# Side-chain replacements in a minibinder against a cell wall hydrolase

The target was a cell wall hydrolase from Sphingomonadaceae.

Target sequence: MTFGGAGDALAQQVKVPLTAVQAVVRTTAAAIVPPAPATPAPAAVTVSPQPLPLDSLVALNSVDAALDEQAKCLATAVYFESMGEPLQGQLAVANVVINRARSGRYPSSWCGVVKQKAQFSFVRNGRFPRVDTDGEAWSRARAIARIAANNLAQALPADVLWYHADYVAPSWGKRLSRVDKIGAHIFYRA

Starting minibinder sequence: MKELEKEIEKFLKKLEKEFEDPKEYKKFKKNVKLVLKFFLEEFPEKLEKFKKMFEDYKKEFGKDISKEEALEDILLNIFIYRDKFEEYLKENQ

Folding the sequences together gives this model.
């Protein structure tokens, strides 16, 4: 019995066309619930040198400079898979694309990974949905792509190749090792 | 023009049978309507961009995209801004 890599059930769990819209709305509805009482955050006054917080990196990388074709594909995946997630979760999605491209188990380019048939539900026939390129969400997705492409921060180890939304229970999740949950996404390694 | 709103309403009705729990469908439908109201009241220029995006998609119907796929793409774009919607709810609740 040979287990084929192409059409792997693990990869097919990312494709959720109508239920992805349903889940995005459901996540928004959950946020209607009033926030829990704030726990006091300790005043952490740290004098440099420290690594920049991710939100500072995003601000520094929110520039008009053009992305190359591969980084643009990465930004598009971040935009459609993880806007509305915390910045760490957005970086995590970018990391999965990069990790797949390096793994030898997926196409070796970021565009190849993102456009791979049946992997990302927003991709149809190798094409992306139209993007509101004037919006702040796109600018943020581009900044995250730049951060990930230049290794300025990392949300996941290099062996994390899979994730799914927490409203989905794919069968392959039980066959993989859970690494982390960031926002609404659960991330896995073999 | 109310064409996009009518098409979204039709699309929501088609999605009802994909839900096992009618209460979950009602919640989903209500939330889509709330988000659309949010855009109408707080971001009407963005809503006009989504209407134009839908008109551009219509030129591709029967070729590269179905109406249902275009409406899904439009809804995905709308919900990209859910952080702003959540902020709006906190300020108005």
């Amino acid at each position: 019995m040979t287990f084929g890599g192409a059409g792997d059930a693990l990869a097919q769990q990312v494709k959720v066309p109508l239920t992805a819209v349903q889940a995005v709305v459901r996540t928004t509805a959950a946020a209607i619930v009033p926030p829990a009482p704030a726990t006091p955050a300790p005043a952490a006054v740290t004098v440099s040198p420290q690594p920049l917080p991710l939100d500072s990196l995003v601000a520094l990388n929110s520039v008009d400079a053009a992305l190359d074709e591969q980084a643009k594909c990465l930004a598009t995946a971040v935009y459609f898979e993880s806007m509305g997630e915390p910045l760490q979760g957005q970086l995590a999605v970018a990391n999965v694309v990069i990790n797949r491209a390096r793994s030898g188990r997926y196409p070796s380019s970021w565009c190849g990974v993102v456009k791979q048939k049946a992997q990302f539900s927003f991709v149809r026939n190798g094409r992306f949905p139209r993007v509101d390129t004037d919006g702040e969400a796109w600018s943020r997705a581009r900044a995250i792509a730049r951060i990930a492409a230049n290794n300025l921060a990392q949300a996941l180890p290099a062996d994390v190749l899979w994730y799914h939304a927490d409203y989905v229970a794919p069968s392959w999740g039980k066959r993989l090792s859970r690494v982390d949950k960031i926002g609404a996404h659960i991330f896995y390694r073999a | 023009m109310k064409e996009l709103e009518k098409e979204i309403e039709k699309f929501l009705k088609k999605l009802e049978k994909e839900f096992e729990d009618p209460k979950e469908y009602k919640k989903f439908k209500k939330n889509v309507k709330l988000v659309l109201k949010f855009f109408l009241e707080e971001f009407p220029e963005k809503l006009e961009k989504f209407k134009k995006m839908f008109e551009d998609y219509k030129k591709e119907f029967g070729k590269d995209i179905s109406k249902e796929e275009a409406l899904e793409d439009i809804l995905l774009n709308i919900f990209i801004y859910r952080d702003k919607f959540e902020e709006y709810l906190k300020e108005n609740q």

All structures and changes in binding described here were computed, and none was confirmed by experiment.

## 1. D73E

With D73E, the binder was predicted to hold the target less firmly. Asp73, in binder helix 5, had formed a salt bridge with target Arg124 and rested against Pro129. The variant could not be placed reliably on the target. Since glutamate retains the charge, its extra length was the likely difficulty.

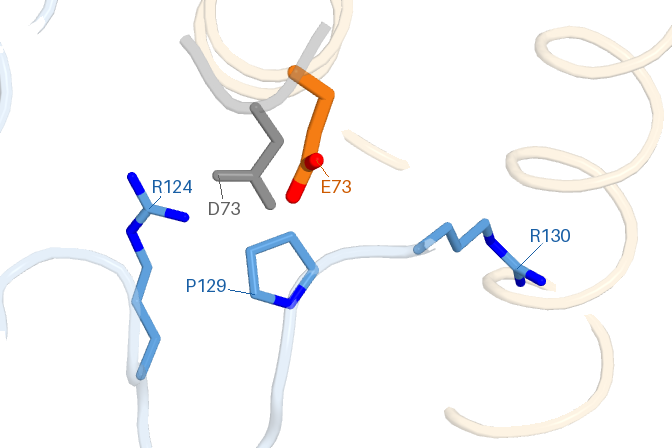
D73E overlaid on the parent pose, with the old side chain gray, the new one orange, and target Arg124, Pro129 and Arg130 blue. Here and below, any dashes link polar atoms that lie close in one sampled model; only those that persist from model to model count as bonds in the text.

## 2. F11G+F79L

F11G+F79L weakened predicted binding. Phe11 in binder helix 1 had made no stable target contact, whereas Phe79 in helix 5 had covered target Val24 and Val25. No dependable complex emerged. Glycine may have destabilized its helix, or leucine covered the valines less well, but the effects could not be separated.

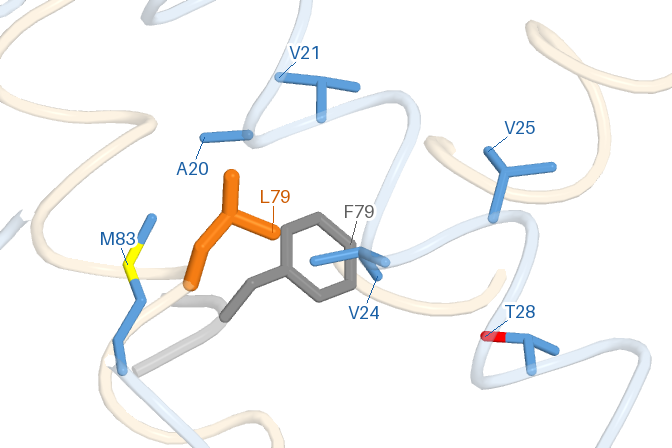
F79L beside target Val21, Val24, Val25 and Thr28.

## 3. D73L

Engineered into the parent sequence, D73L greatly loosened modelled binding, leaving the binder's position uncertain. Leucine branches much as aspartate does but cannot form a salt bridge with target Arg124, which suggested that charge mattered here as well as length.

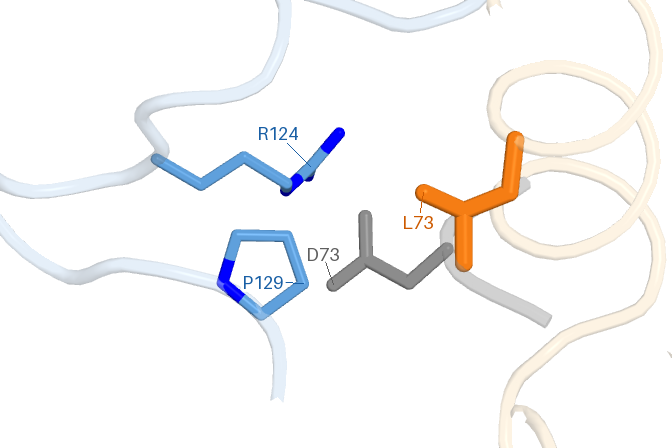
D73L near target Arg124 and Pro129.

## 4. L40E+E86I

Carrying L40E+E86I, the binder was expected to bind more readily, and both replacements entered the parent sequence. Glu86 in binder helix 5 had only grazed target Thr27 and Thr28, whereas Ile86 settled against Thr28 and Ala31, whose methyl groups suit a nonpolar partner. Binder position 40, in helix 2, had no lasting target contact before or after. Ile86 was thus the more obvious explanation, although it was never tested alone.

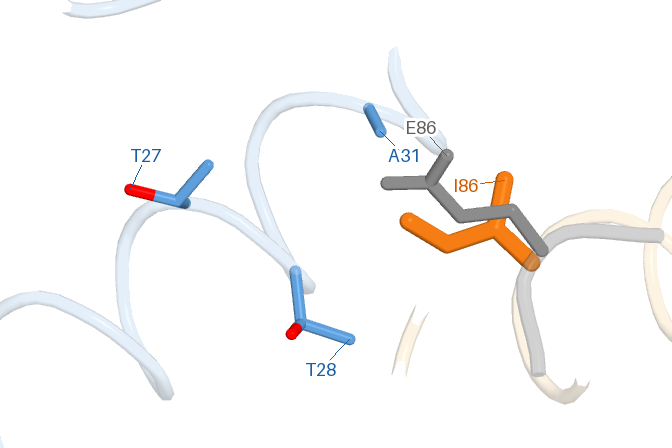
E86I alongside target Thr27, Thr28 and Ala31.

## 5. F79M

The F79M variant had lower predicted affinity than the new parent sequence. Methionine still touched target Val24 but no longer Val25, and farther along helix 5, binder Leu89 parted from target Ile32. A narrow, flexible chain was probably a poor substitute for the broad aromatic ring.

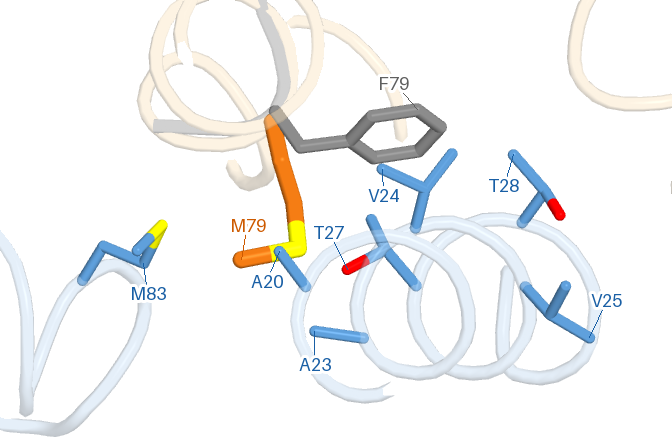
F79M with target Val24, Val25 and Thr28.

## 6. L15F+R82V

L15F+R82V appeared strongly unfavorable to computed binding. Leu15 in binder helix 1 had touched target Leu18. Arg82 in helix 5 had lain along target Val24 and Thr28, hydrogen-bonded to the Met83 backbone and paired with Glu85. Valine cannot supply those polar interactions, and phenylalanine may have crowded position 15, but without a reliable structure or separate variants neither could be blamed alone.

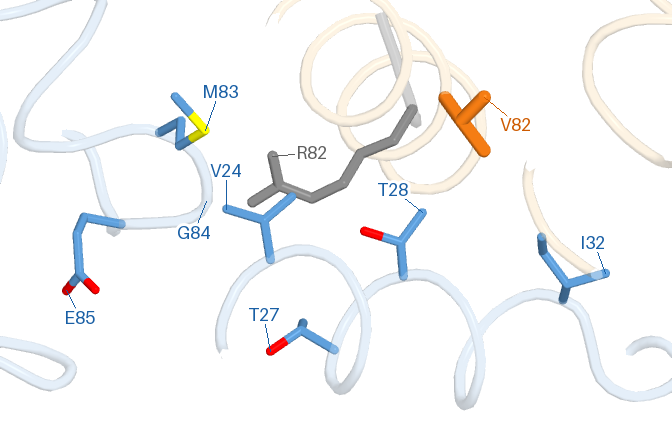
R82V among target Val24, Thr28, Met83 and Glu85.

## 7. I65K+N77T

With I65K+N77T, the binder was predicted to hold the target far less firmly. Ile65, in a binder loop, had lacked a steady partner, while Asn77 in helix 5 had hydrogen-bonded to target Tyr79 and the Arg130 backbone. The variant's placement was unresolved. Threonine was plausibly too short to bridge those groups, though the added lysine may also have contributed.

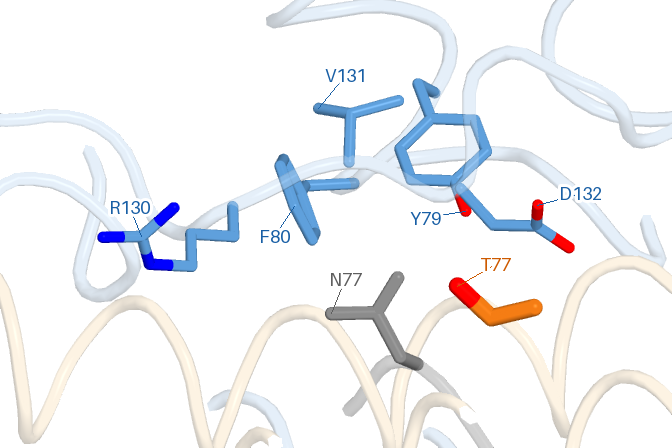
N77T overlaid on the parent pose, near target Tyr79, Arg130 and Asp132.

## 8. I65W+K84H

I65W+K84H weakened modelled binding. Tryptophan reached from the binder loop to target Arg127, Phe128 and Pro129. In helix 5, however, the salt bridge from binder Lys84 to target Glu136 gave way to a marginal histidine contact. Losing that charge pair may have outweighed the new packing, although the tryptophan itself was not shown to be helpful.

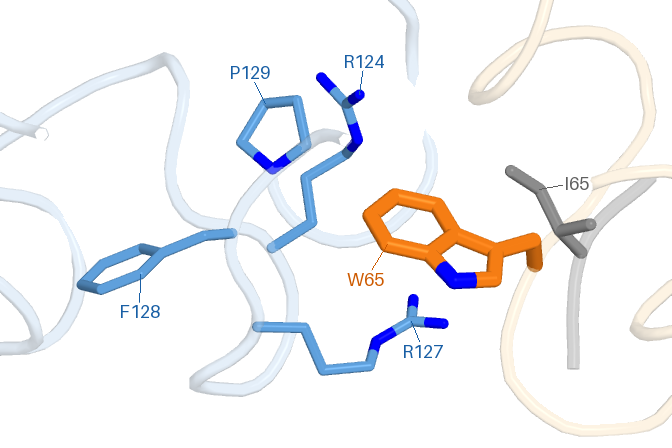
I65W beside target Arg127, Phe128 and Pro129.

## 9. F28I

Introduced into the parent sequence, F28I sharply loosened predicted binding. Phe28 in binder helix 2 had spanned Val21, Gln22 and Val25 on a target helix, and the variant gave no trustworthy arrangement. Isoleucine is also hydrophobic, so the size and flat shape of the ring probably mattered.

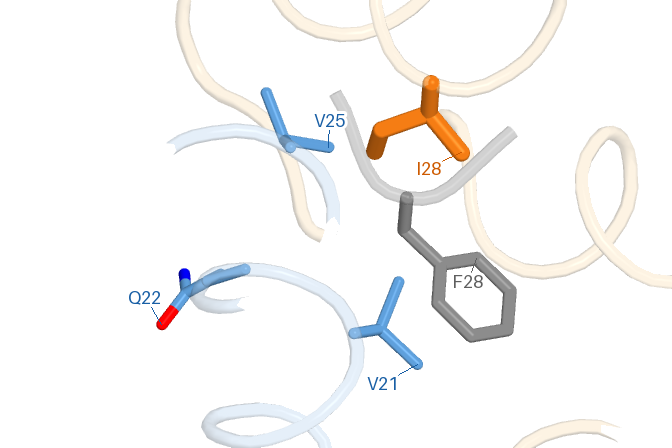
F28I facing target Val21, Gln22 and Val25.

## 10. F79I

Bearing F79I, the binder was expected to bind less readily. Like methionine, isoleucine kept target Val24 and lost Val25. Binder Asn31 also separated from target Val25, and binder Arg82 from Val24. The repeated pattern suggested that these aliphatic side chains could not fill the space occupied by phenylalanine.

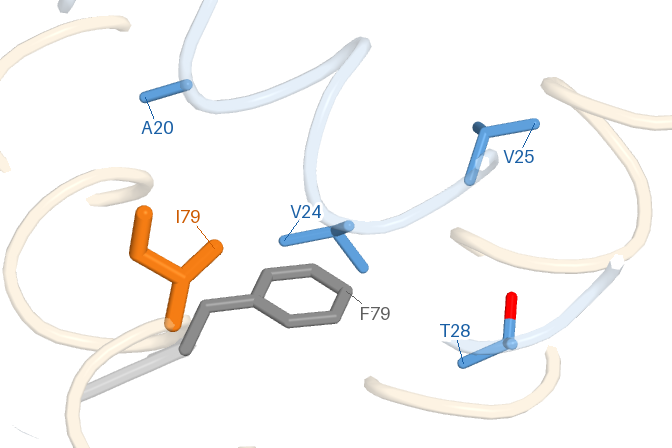
F79I near target Ala20, Val24, Val25 and Thr28.

## 11. D73E

The D73E variant, now made in the parent sequence containing L40E+E86I, had much lower computed affinity. Binder Asp73 had still engaged target Arg124 and Pro129, and glutamate again left the complex poorly defined. This supported the inference that the site required a short acidic side chain.

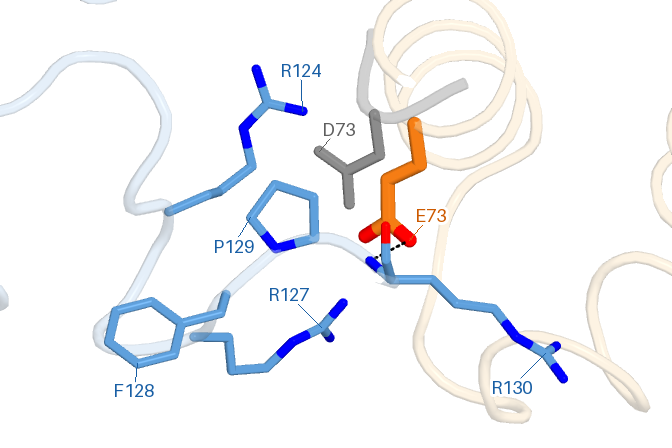
D73E with target Arg124, Arg127, Pro129 and Arg130.

## 12. I80V

I80V appeared strongly favorable to predicted binding and was carried forward. Ile80 in binder helix 5 had contacted target Tyr79, Phe80 and Met83, of which valine retained Tyr79 and Met83. Nearby, binder Asn77 gained packing against target Tyr79, and binder Arg82 and Asp83 against target Gly84. Trimming a single carbon may have let the helix seat more closely while keeping the position nonpolar.

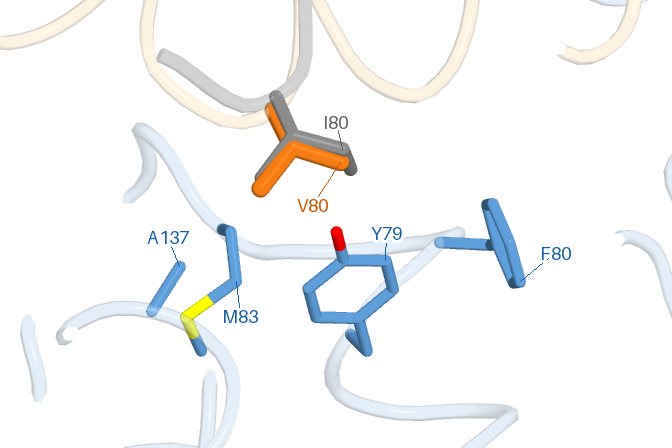
I80V among target Tyr79, Phe80 and Met83.

## 13. E24D+E69K

With E24D+E69K, the modelled binder held the target much less firmly. Shortening Glu24 in binder helix 2 removed its salt bridge with target Arg26. In helix 5, Lys69 preserved a backbone hydrogen bond to target Arg124 but brought a positive charge beside that arginine. Both replacements plausibly worsened the electrostatic match, in unknown proportions.

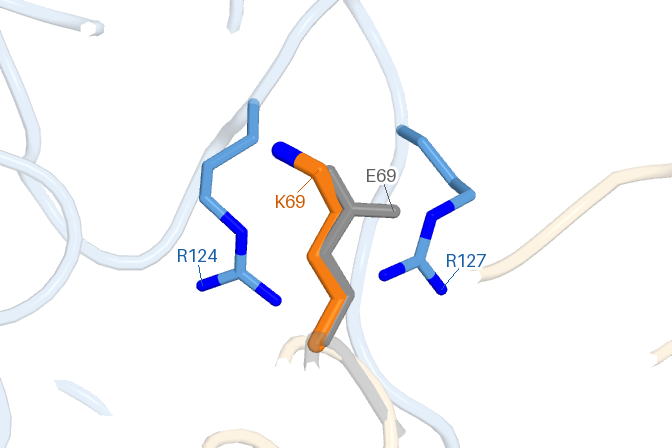
E69K beside target Arg124 and Arg127.

## 14. F19L

F19L weakened predicted binding. This binder loop position touched target Gln22 with either side chain, so the local contact did not explain the result. The effect may have been indirect, since binder Phe28, Asn31 and Leu76 lost their packing against target Gln22, Val25 and Val21, respectively.

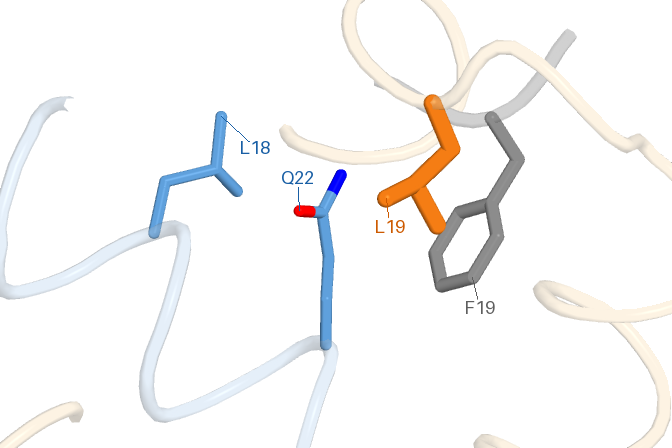
F19L near target Leu18 and Gln22.

## 15. N31I

Built into the parent sequence, N31I tightened computed binding and was retained. Asn31 in binder helix 2 had touched target Val25, whereas isoleucine extended across Val25, Thr28 and Ala29. This largely nonpolar helical face probably suited a hydrocarbon better than an amide. Other contacts rearranged, with binder Phe11 meeting target Val21 as binder Phe28 left it.

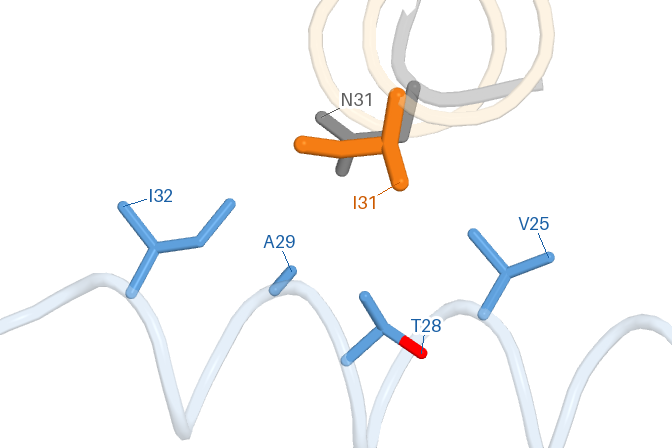
N31I facing target Val25, Thr28 and Ala29.

## 16. F11D+F79L

Carrying F11D+F79L, the binder was expected to bind far less readily. Aspartate at binder position 11 lost the contact with target Val21, while Leu79 kept target Val24 and Val25 but not Thr28. A charge near a hydrophobic patch and a smaller side chain at 79 could each have been costly, and the trial did not distinguish them.

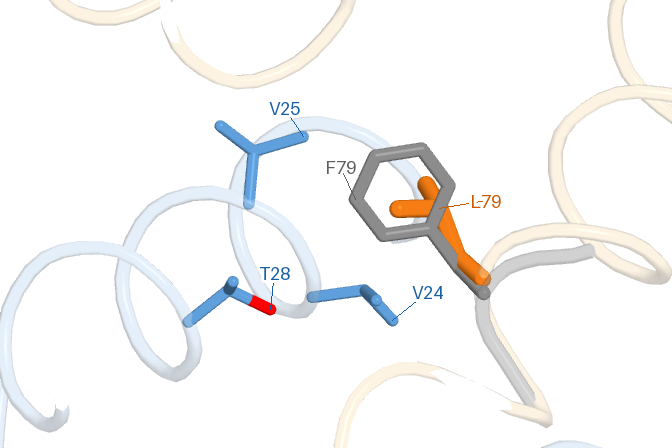
F79L alongside target Val24, Val25 and Thr28.

## 17. R82Y

The R82Y variant had much lower predicted affinity than the parent sequence. Tyrosine maintained packing against target Val24 and Thr28 and added a hydrogen bond to Thr28, but lost Gly84. The binder shifted, separating its Phe11, Leu15 and Ile31 from target Val21, Gln22 and Thr28, respectively. The rigid ring apparently fitted less well than the long, flexible arginine.

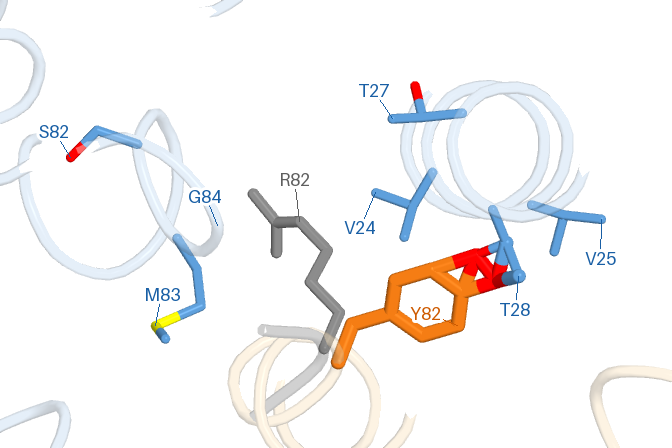
R82Y among target Val24, Thr28 and Gly84.

## 18. Y81M

Placed in the parent sequence, Y81M appeared strongly unfavorable to modelled binding. Tyr81 in binder helix 5 had rested on target Ala137, whereas methionine found no stable partner. Binder Phe11, Leu15 and Ile31 lost the same contacts as in the preceding trial, suggesting that this ring helped orient the whole binder.

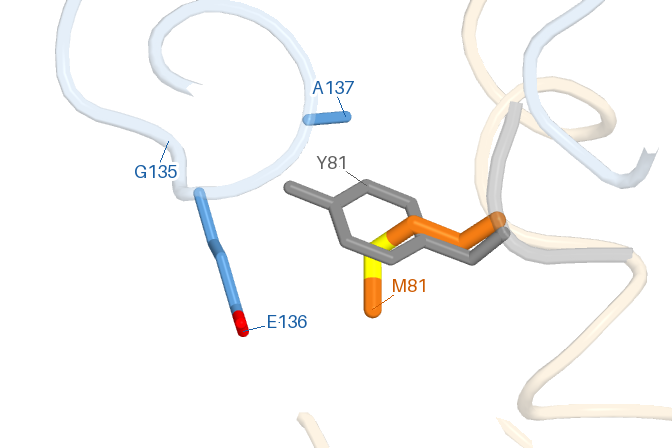
Y81M near target Gly135, Glu136 and Ala137.

## The resulting design and the target's preferences

The best design combined L40E+E86I, I80V and N31I, and was predicted to bind far better than the starting minibinder.

Final sequence: MKELEKEIEKFLKKLEKEFEDPKEYKKFKKIVKLVLKFFEEEFPEKLEKFKKMFEDYKKEFGKDISKEEALEDILLNIFVYRDKFIEYLKENQ

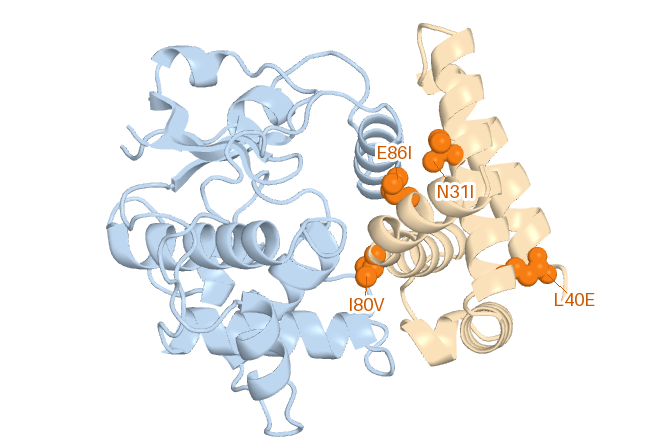
The final complex, with the target pale blue, the binder pale orange and the side chains that differ from the start as orange spheres.

The predictions favored hydrophobic coverage of the target helix running from Ala20 to Ile32. On the binder, this meant phenylalanine at 28 and 79, isoleucine at 31 and probably isoleucine at 86, which was tested only together with Glu40. Against target Tyr79 and Met83, the smaller valine was preferred to isoleucine at binder position 80, followed along the helix by aromatic Tyr81 and long, flexible Arg82.

Along the target loop from Arg124 to Asp134, the predictions favored closely matched polar groups. Binder Asp73 supplied a short acid for target Arg124 and Arg127, and binder Asn77 supplied hydrogen bonds to the loop backbone and target Tyr79, although its contribution was not isolated. Binder Lys46, Lys49 and Glu60 formed further modelled salt bridges that no trial probed.

The predictions disfavored exchanging the binder's rings at 19, 28, 79 or 81 for aliphatic chains, lengthening or neutralizing Asp73, and placing tyrosine at 82. Less conclusively, because those replacements came in pairs, they also argued against breaking the salt bridges of binder Glu24 and Lys84 or setting a positive charge beside target Arg124.